Designing a minibinder against a putative bacterial endonuclease

The target is a putative endonuclease from bacteria.

Target sequence: MWVYIMASGWNGTLYVGVTNSLSRRIAEHREGRGSEFARQYGVSHLVYAERYDRADEAIAQEKRMKKWHRERKVALIEAANPTWRDLSDRIHLD

Starting binder sequence: MTQEEVLELKDYFFQKYVDTSDAIEILEEENAREPSPAIERMIEDLEGVRDDLTRKFIAVERYAAQ

In silico complex, binder last:
């Protein structure tokens, strides 16, 4: 029920996802799933999150956001998080 | 390539890398429940796709570092 954007840092590589458990999904991104590539190039900062009550709405939004050019994703991030602060330290995002 | 094109390509390849990894995980869970040579082949194919995506991402990184 969360649509989110991960970044590798300020103006870094972006990943758009949807999950029912934001804390678990962030932990998976940070662990790198045991691959050298993911550990070296990992995208582990949470820079945007939006909660949805309905899963179908969340999935539809995630699909739309995946088709956006980077500029639009950056605009969405910076509207609420202009410094690309890692939001994962906000407790109880689940 | 422009700086913007570099960023778009890195996003594209990383997004596909994560999505492919998720698909493999789903198939691995299914294969654990009911082993299938067809599912094992699909996993192998997706692992190859994922490896290719990592090579493409790294190639873009190296180009950008010039």
């Amino acid at each position: 029920m969360w649509v989110y954007i991960m970044a590798s840092g300020w103006n870094g590589t972006l990943y758009v996802g949807v999950t029912n458990s934001l804390s678990r999904r962030i932990a998976e991104h940070r662990e790198g799933r045991g691959s050298e590539f993911a550990r070296q190039y990992g995208v582990s900062h949470l820079v945007y999150a939006e909660r949805y009550d309905r899963a179908d709405e969340a999935i539809a939004q995630e699909k739309r956001m995946k088709k956006w050019h980077r500029e639009r994703k950056v605009a969405l991030i910076e509207a609420a998080n202009p410094t690309w602060r890692d939001l994962s330290d906000r407790i109880h995002l689940d | 390539m422009t700086q913007e094109e570099v960023l778009e390509l890195k996003d594209y390849f990383f997004q596909k890398y994560v999505d492919t990894s998720d698909a493999i995980e789903i198939l691995e869970e299914e294969n654990a429940r009911e082993p299938s040579p067809a599912i094992e082949r699909m996993i192998e194919d997706l692992e190859g796709v994922r490896d290719d995506l990592t090579r493409k991402f790294i190639a873009v990184e190296r180009y950008a570092a010039q």

All structures and binding effects described here are computed, not measured.

1. The starting binder is our first reference, the design to beat. Does changing its Asp11 and Asp19 to Glu strengthen or weaken the complex? Asp11 touches target Leu14, hydrogen-bonds to its backbone and forms a salt bridge with Arg70, while Asp19 pairs with target Lys66. The predicted complex is much weaker. The binder can no longer be placed reliably. Both charges are preserved, so side-chain length probably matters at one or both positions.

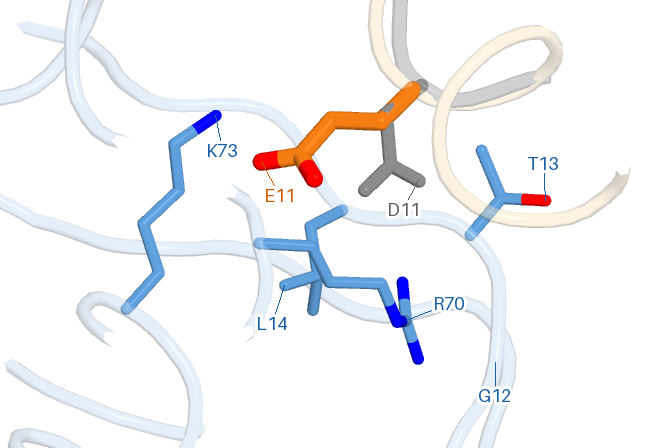
Asp11 to Glu, overlaid on the reference pose near target Leu14 and Arg70, with the old side chain gray, the new one orange and target residues blue. Dashes in these pictures mark polar contacts in a single prediction; the description keeps to bonds found in a majority of the models.

2. Are Glu4 to Asp and Phe57 to Met together expected to enhance or reduce affinity? Glu4 lies near the like-charged target Glu71, and Phe57, on the binder's second helix, rests against target Phe37 and Tyr41. They are expected to reduce it greatly. The binder takes a different pose, with Met57 against target Ala55 and Asp4 lacking a steady partner. Losing the ring may contribute, but the two changes cannot be separated.

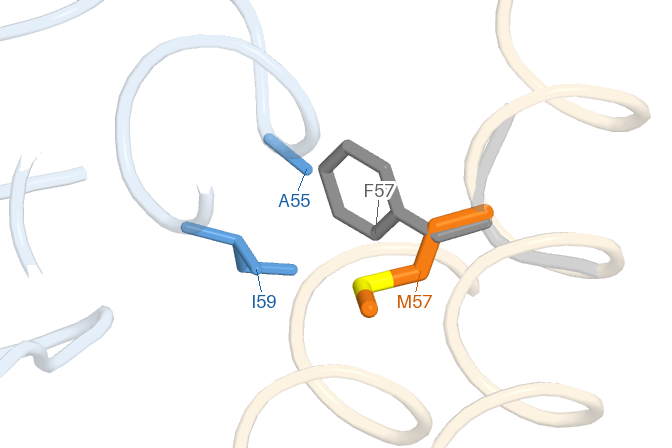
Phe57 to Met near target Ala55 and Ile59, with the old binder overlaid on the new pose.

3. Does the binder lose or gain affinity with Val18 to Ile, at a first-helix position that touches target Tyr15? It gains predicted affinity, and this design becomes the reference. Ile18 still meets Tyr15, and binder Phe14 adds a contact with target Gly42. The slightly larger hydrophobic side chain probably fills the space beside the tyrosine more completely.

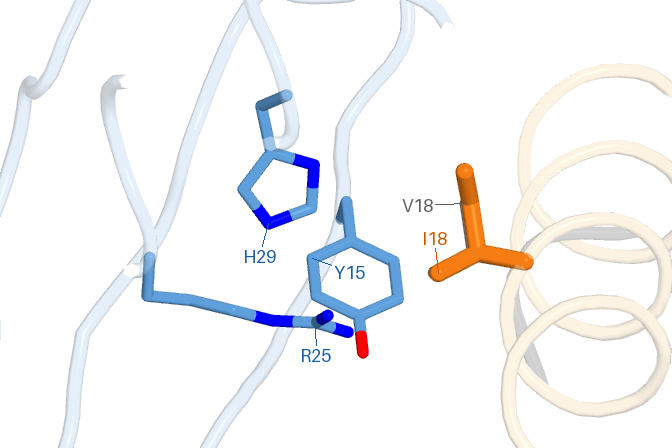
Val18 to Ile, with target Tyr15, Arg25 and His29.

4. Does Leu7 to Lys, replacing a side chain that lies against target Arg70, make the association less stable? Yes, the modelled association is far less stable. No dependable pose emerges, so the new contacts are unknown. A likely cause is that lysine brings a positive charge next to the arginine, where leucine offers a nonpolar surface.

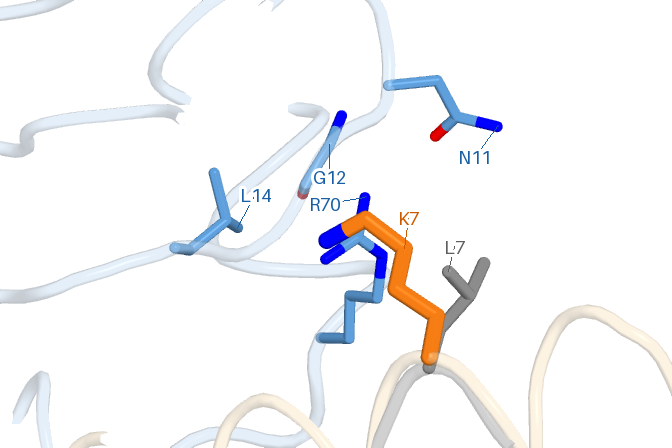
Leu7 to Lys, overlaid on the reference pose near target Asn11, Leu14 and Arg70.

5. Is a design with Ile18 to Trp and Asp22 to Trp predicted to bind more strongly? Ile18 touches target Tyr15, and Asp22 forms salt bridges with target Arg25 and Arg33. No, it is predicted to bind far more weakly. Both rings reach target Tyr15 and His29, with Trp18 also meeting Gly32 and Arg33, and Trp22 meeting Arg25. The broader contact apparently fails to offset the lost salt bridges or the cost of fitting two bulky rings.

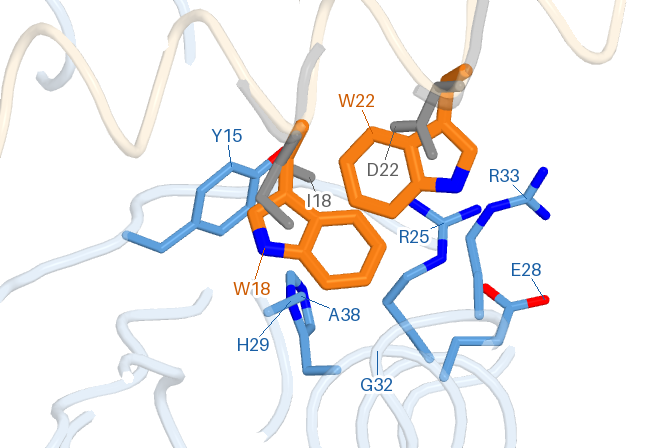
Ile18 to Trp and Asp22 to Trp, with target Tyr15, Arg25, His29 and Arg33.

6. Is Asp11 to Met with Gln15 to Glu better, worse or a tie? Asp11 holds target Leu14 and Arg70, while Gln15 touches target Tyr15 and Lys66 and hydrogen-bonds to the Val16 backbone. The prediction is far worse, with no reliable placement of the binder. Methionine cannot form aspartate's salt bridge, and glutamate lacks glutamine's hydrogen-bond donor, so either change could be responsible.

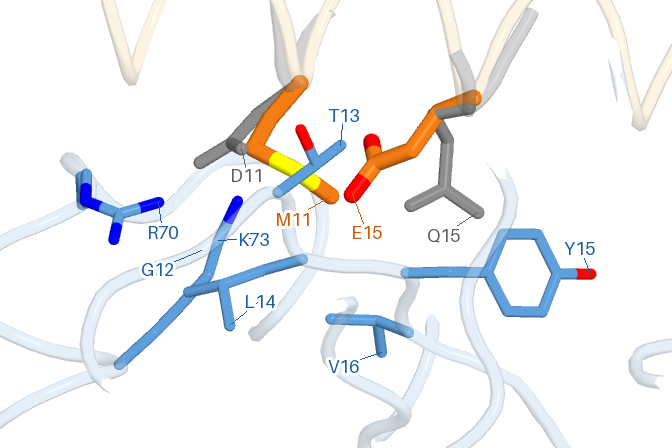
Asp11 to Met and Gln15 to Glu, overlaid on the reference pose near target Leu14, Tyr15, Val16 and Arg70.

7. Do Glu28 to Lys and Thr54 to Glu strengthen or weaken the complex? Binder Glu28 has no lasting target contact, and Thr54, on the second helix, touches target Phe37. They strengthen the predicted complex, and both join Ile18 in the new reference. Lys28 has no steady partner either, and Glu54 still touches Phe37. Binder Glu25 trades its salt bridge with target Arg33 for simple packing, and binder Ile58 leaves target Tyr41. These contacts do not explain the gain, and neither change can take the credit alone.

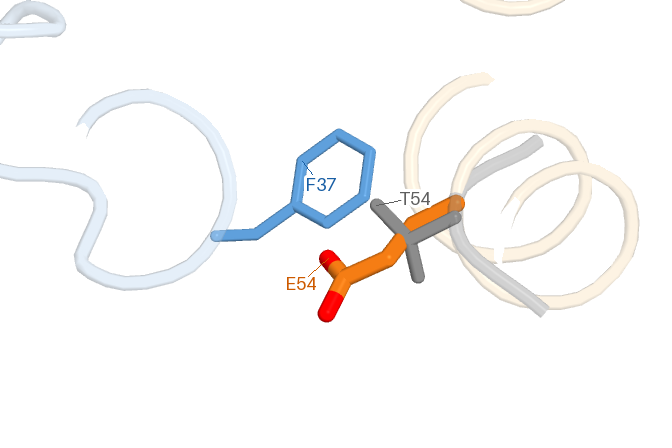
Thr54 to Glu, with target Phe37.

8. Is Ile18 to Ser, at the contact with target Tyr15, expected to enhance or reduce affinity? It is expected to reduce it. Serine still touches Tyr15, but binder Phe14 loses target Gly42 and binder Glu25 loses target Arg33. A small polar group probably covers the ring poorly, consistent with the advantage of isoleucine over valine.

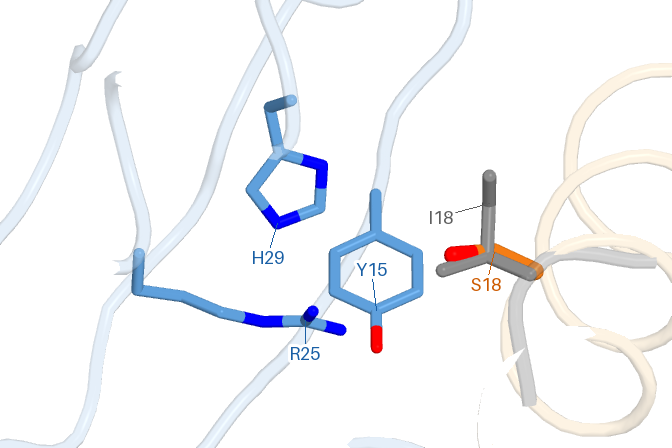
Ile18 to Ser, with target Tyr15, Arg25 and His29.

9. Can you tell whether Asp22 to Tyr, replacing the salt-bridge partner of target Arg25 and Arg33, loses or gains affinity? It loses predicted affinity. Tyr22 lies against both arginines and hydrogen-bonds to target Arg25 and Glu28, while binder Glu25 recovers its salt bridge with Arg33. Even so, a compact negative charge seems to suit this positive patch better than a neutral ring.

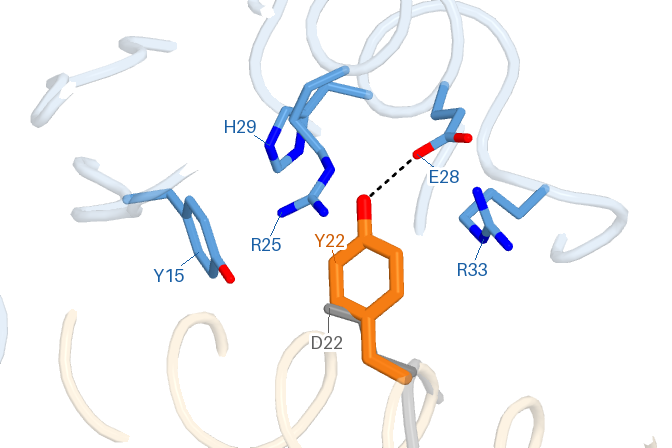
Asp22 to Tyr, with target Arg25, Glu28 and Arg33.

10. Do Asp19 to Met and Glu61 to Tyr make the association less stable? Asp19 hydrogen-bonds to target Tyr15 and pairs with Lys66, and Glu61 rests on target Tyr41. Yes, computed stability falls sharply. Tyr61 keeps the Tyr41 contact, but Met19 finds no steady partner. The lost polar interactions at position 19 are a plausible cause, though the tyrosine may contribute.

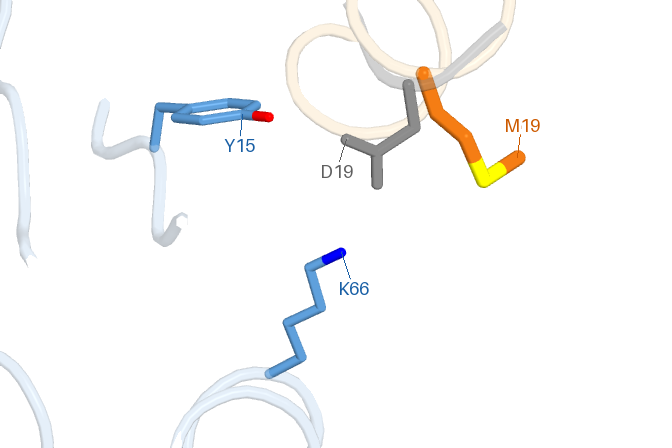
Asp19 to Met, with target Tyr15 and Lys66.

11. Is the Glu8 to Leu design predicted to bind more strongly? Glu8 lies against target His69 and Arg70 and hydrogen-bonds to the Arg70 backbone. No, predicted binding is weaker. Leu8 makes no lasting contact, and binder Phe14 loses target Gly42. Leucine's side chain cannot accept a hydrogen bond, which probably explains why it is not held here.

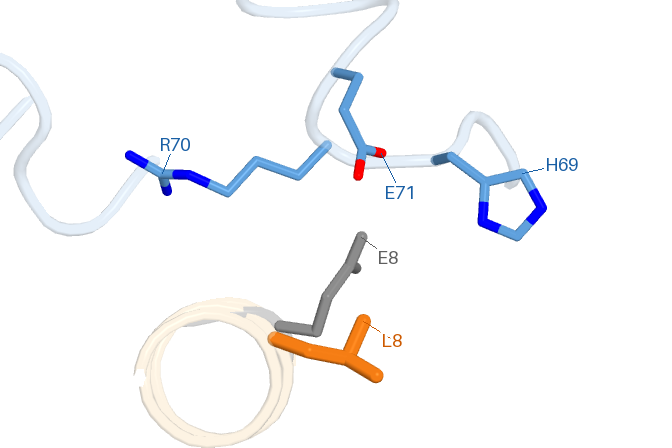
Glu8 to Leu, with target His69, Arg70 and Glu71.

12. Would you tag Asp22 to Asn with Glu61 to Arg as better, worse or a tie? Asp22 pairs with target Arg25 and Arg33, and Glu61 touches target Tyr41. The computed result is worse. Arg61 still touches Tyr41, while Asn22 replaces the salt bridges with a hydrogen bond to Arg33. Since asparagine is close to aspartate in size, this again suggests that charge matters at position 22, although the effect of Arg61 is not isolated.

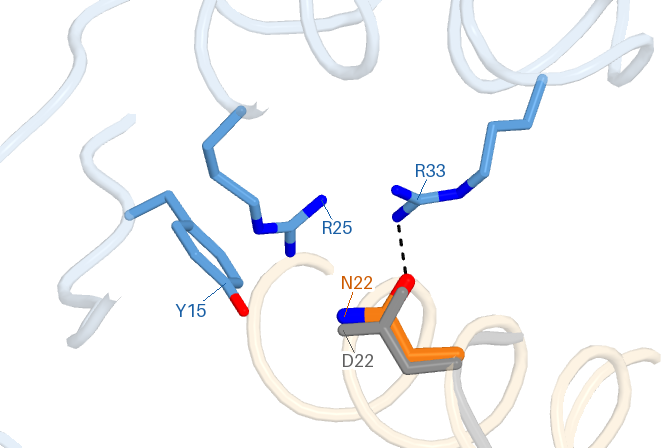
Asp22 to Asn, with target Tyr15, Arg25 and Arg33.

13. Does Asp19 to Trp, replacing the partner of target Tyr15 and Lys66, strengthen or weaken the complex? It weakens the modelled complex. Despite its size, Trp19 settles against no target residue. As with methionine, a hydrophobic side chain seems a poor substitute for the hydrogen bond and salt bridge.

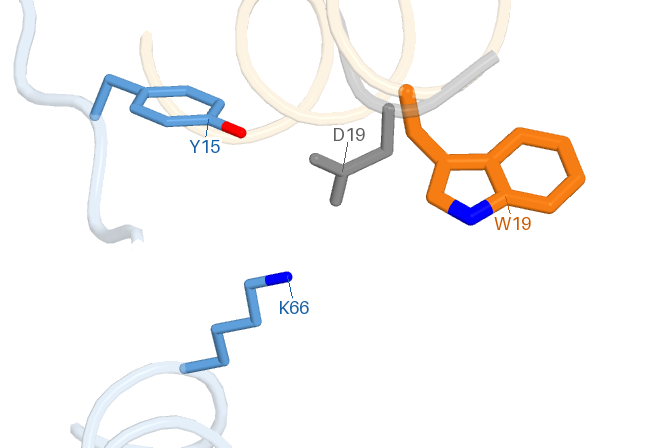
Asp19 to Trp, with target Tyr15 and Lys66.

14. Are Ile18 to Val and Phe57 to Ala expected to enhance or reduce affinity? Ile18 touches target Tyr15, and Phe57 spans target Phe37 and Tyr41. They are expected to reduce it. Val18 keeps its contact, but Ala57 reaches only Phe37, and binder Phe14 exchanges target Phe37 and Gly42 for Ala38 and Tyr41. Undoing the gain of design 3 probably accounts for some of the loss, leaving alanine's share uncertain.

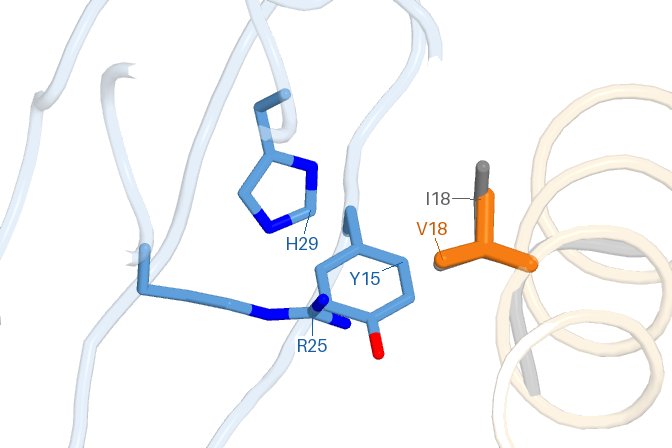
Ile18 to Val, with target Tyr15, Arg25 and His29.

15. Does Gln15 to Asp lose or gain affinity relative to the reference? Gln15 lies against target Tyr15 and Lys66 and bonds to the Val16 backbone. The design loses predicted affinity. Asp15 keeps the Tyr15 contact and forms a salt bridge with Lys66, but the backbone hydrogen bond disappears. Glutamine's reach and amide group appear to be worth more than the new charge pair.

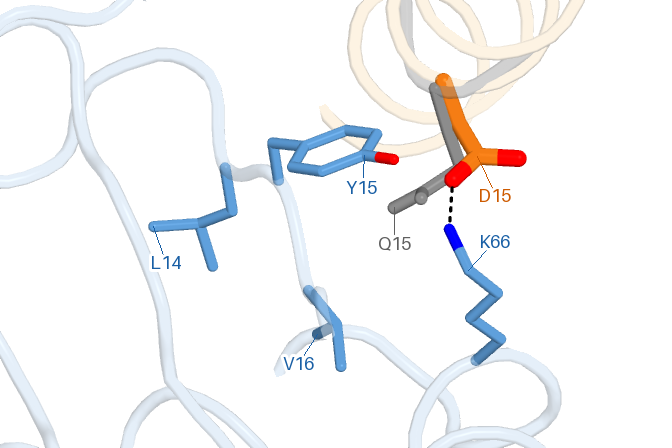
Gln15 to Asp, with target Tyr15, Val16 and Lys66.

16. Does Phe57 to Val, at the contact with target Phe37 and Tyr41, make the association less stable? No, predicted stability is about the same, and the reference keeps Phe57. Valine touches both rings. Among other shifts, binder Phe14 gains a contact with target Tyr41, and binder Glu61 hydrogen-bonds to it. An aromatic ring thus seems dispensable here, so its loss alone is unlikely to explain design 2.

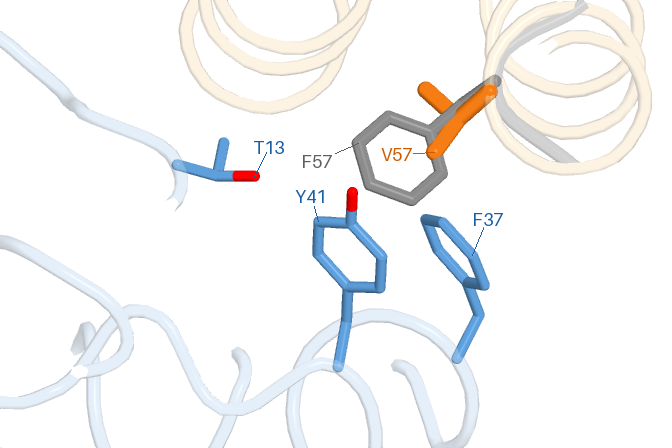
Phe57 to Val, with target Thr13, Phe37 and Tyr41.

17. Is a design with Glu8 to Asp and Gln15 to Asn predicted to bind more strongly? Glu8 holds target His69 and Arg70, and Gln15 holds target Tyr15, Val16 and Lys66. No, it is predicted to bind more weakly. Asp8 keeps the bond to the Arg70 backbone but loses its packing. Asn15 touches Tyr15 and bonds to the target backbone at Leu14 and Val16, but leaves Lys66. Shortening both side chains may preserve hydrogen bonding at the expense of a close fit.

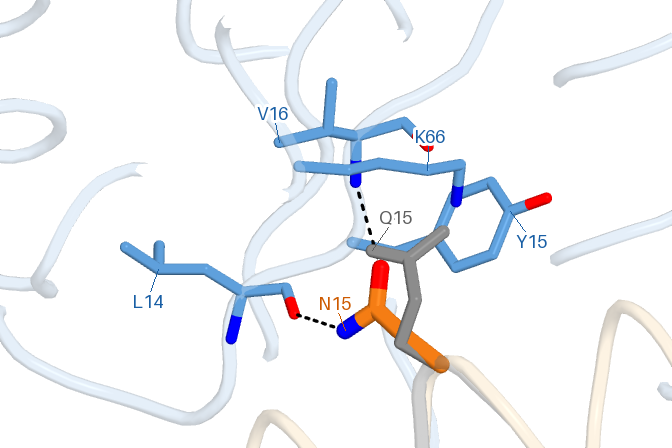
Gln15 to Asn, with target Leu14, Tyr15, Val16 and Lys66.

18. Is Glu25 to Gln, at a position resting against target Arg33, better, worse or a tie? The prediction is a tie, and Glu25 stays. Gln25 only grazes the arginine. Glu25 forms no salt bridge in the reference, which may be why removing its charge matters little.

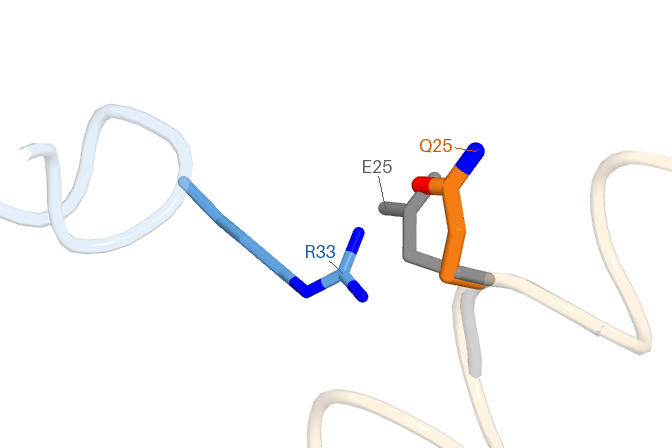
Glu25 to Gln, with target Arg33.

19. Does Gln15 to Asn on its own strengthen or weaken the complex? Gln15 touches target Tyr15 and Lys66 and bonds to the Val16 backbone. The change weakens the predicted complex. Asn15 retains Tyr15 and hydrogen-bonds to target Lys66 and the Leu14 and Val16 backbone, but no longer packs against the lysine. Extra hydrogen bonds apparently do not make up for glutamine's longer reach, and this change could suffice to explain design 17.

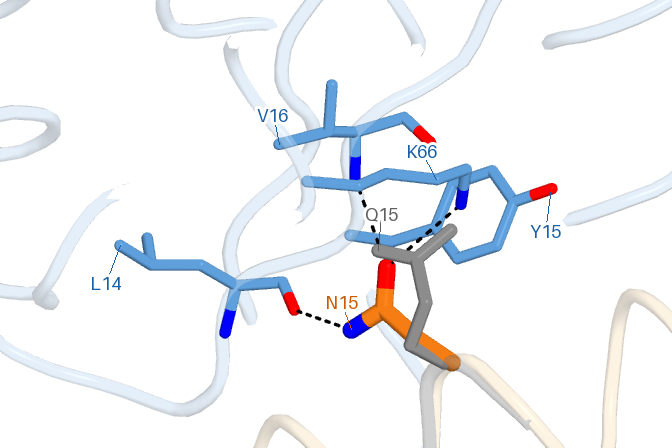
Gln15 to Asn, beside target Leu14, Tyr15, Val16 and Lys66.

The best overall is design 7, which carries Val18 to Ile, Glu28 to Lys and Thr54 to Glu. It is predicted to bind far better than the starting binder, and its interface is modelled with confidence.

Final binder sequence: MTQEEVLELKDYFFQKYIDTSDAIEILKEENAREPSPAIERMIEDLEGVRDDLERKFIAVERYAAQ

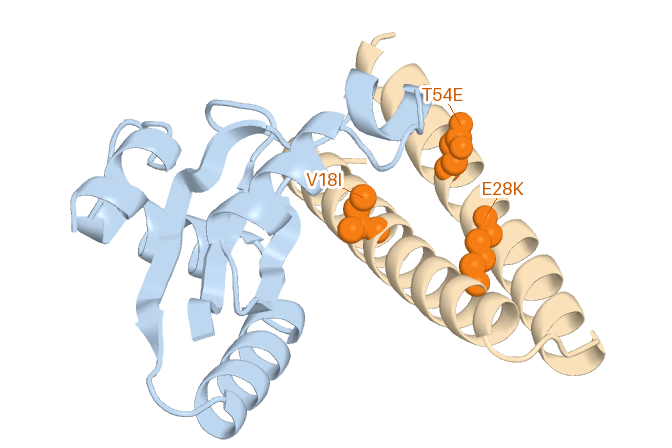
The final complex, with the target pale blue, the binder pale orange and side chains that differ from the start as orange spheres.

The predictions favor a first helix with closely matched polar side chains: Glu8 against target His69 and Arg70, Asp11 at target Leu14 and Arg70, and Gln15 reaching the target's Val16 backbone. They also favor short acids facing the target's positive charges, with Asp19 at Lys66 and Asp22 at Arg25 and Arg33. The evidence for Asp11 comes only from its contacts and from paired changes.

For nonpolar contact, they favor Leu7 beside target Arg70 and a medium-sized hydrophobic residue, Ile18, on target Tyr15. Binder Phe14 and Tyr17 also meet target Phe37, though neither is varied here. The second helix covers target Phe37 and Tyr41, with Phe or Val serving about equally at position 57. Position 25 accepts Glu or Gln, and Lys28 and Glu54 are favored as a pair for reasons that remain unclear.

The predictions argue against a positive charge at binder position 7, a small polar residue at 18, a shorter side chain at 15, and hydrophobic or aromatic replacements for the acids at 8, 19 and 22. Against this target, added contacts are a poorer guide to predicted affinity than a side chain of suitable length and charge.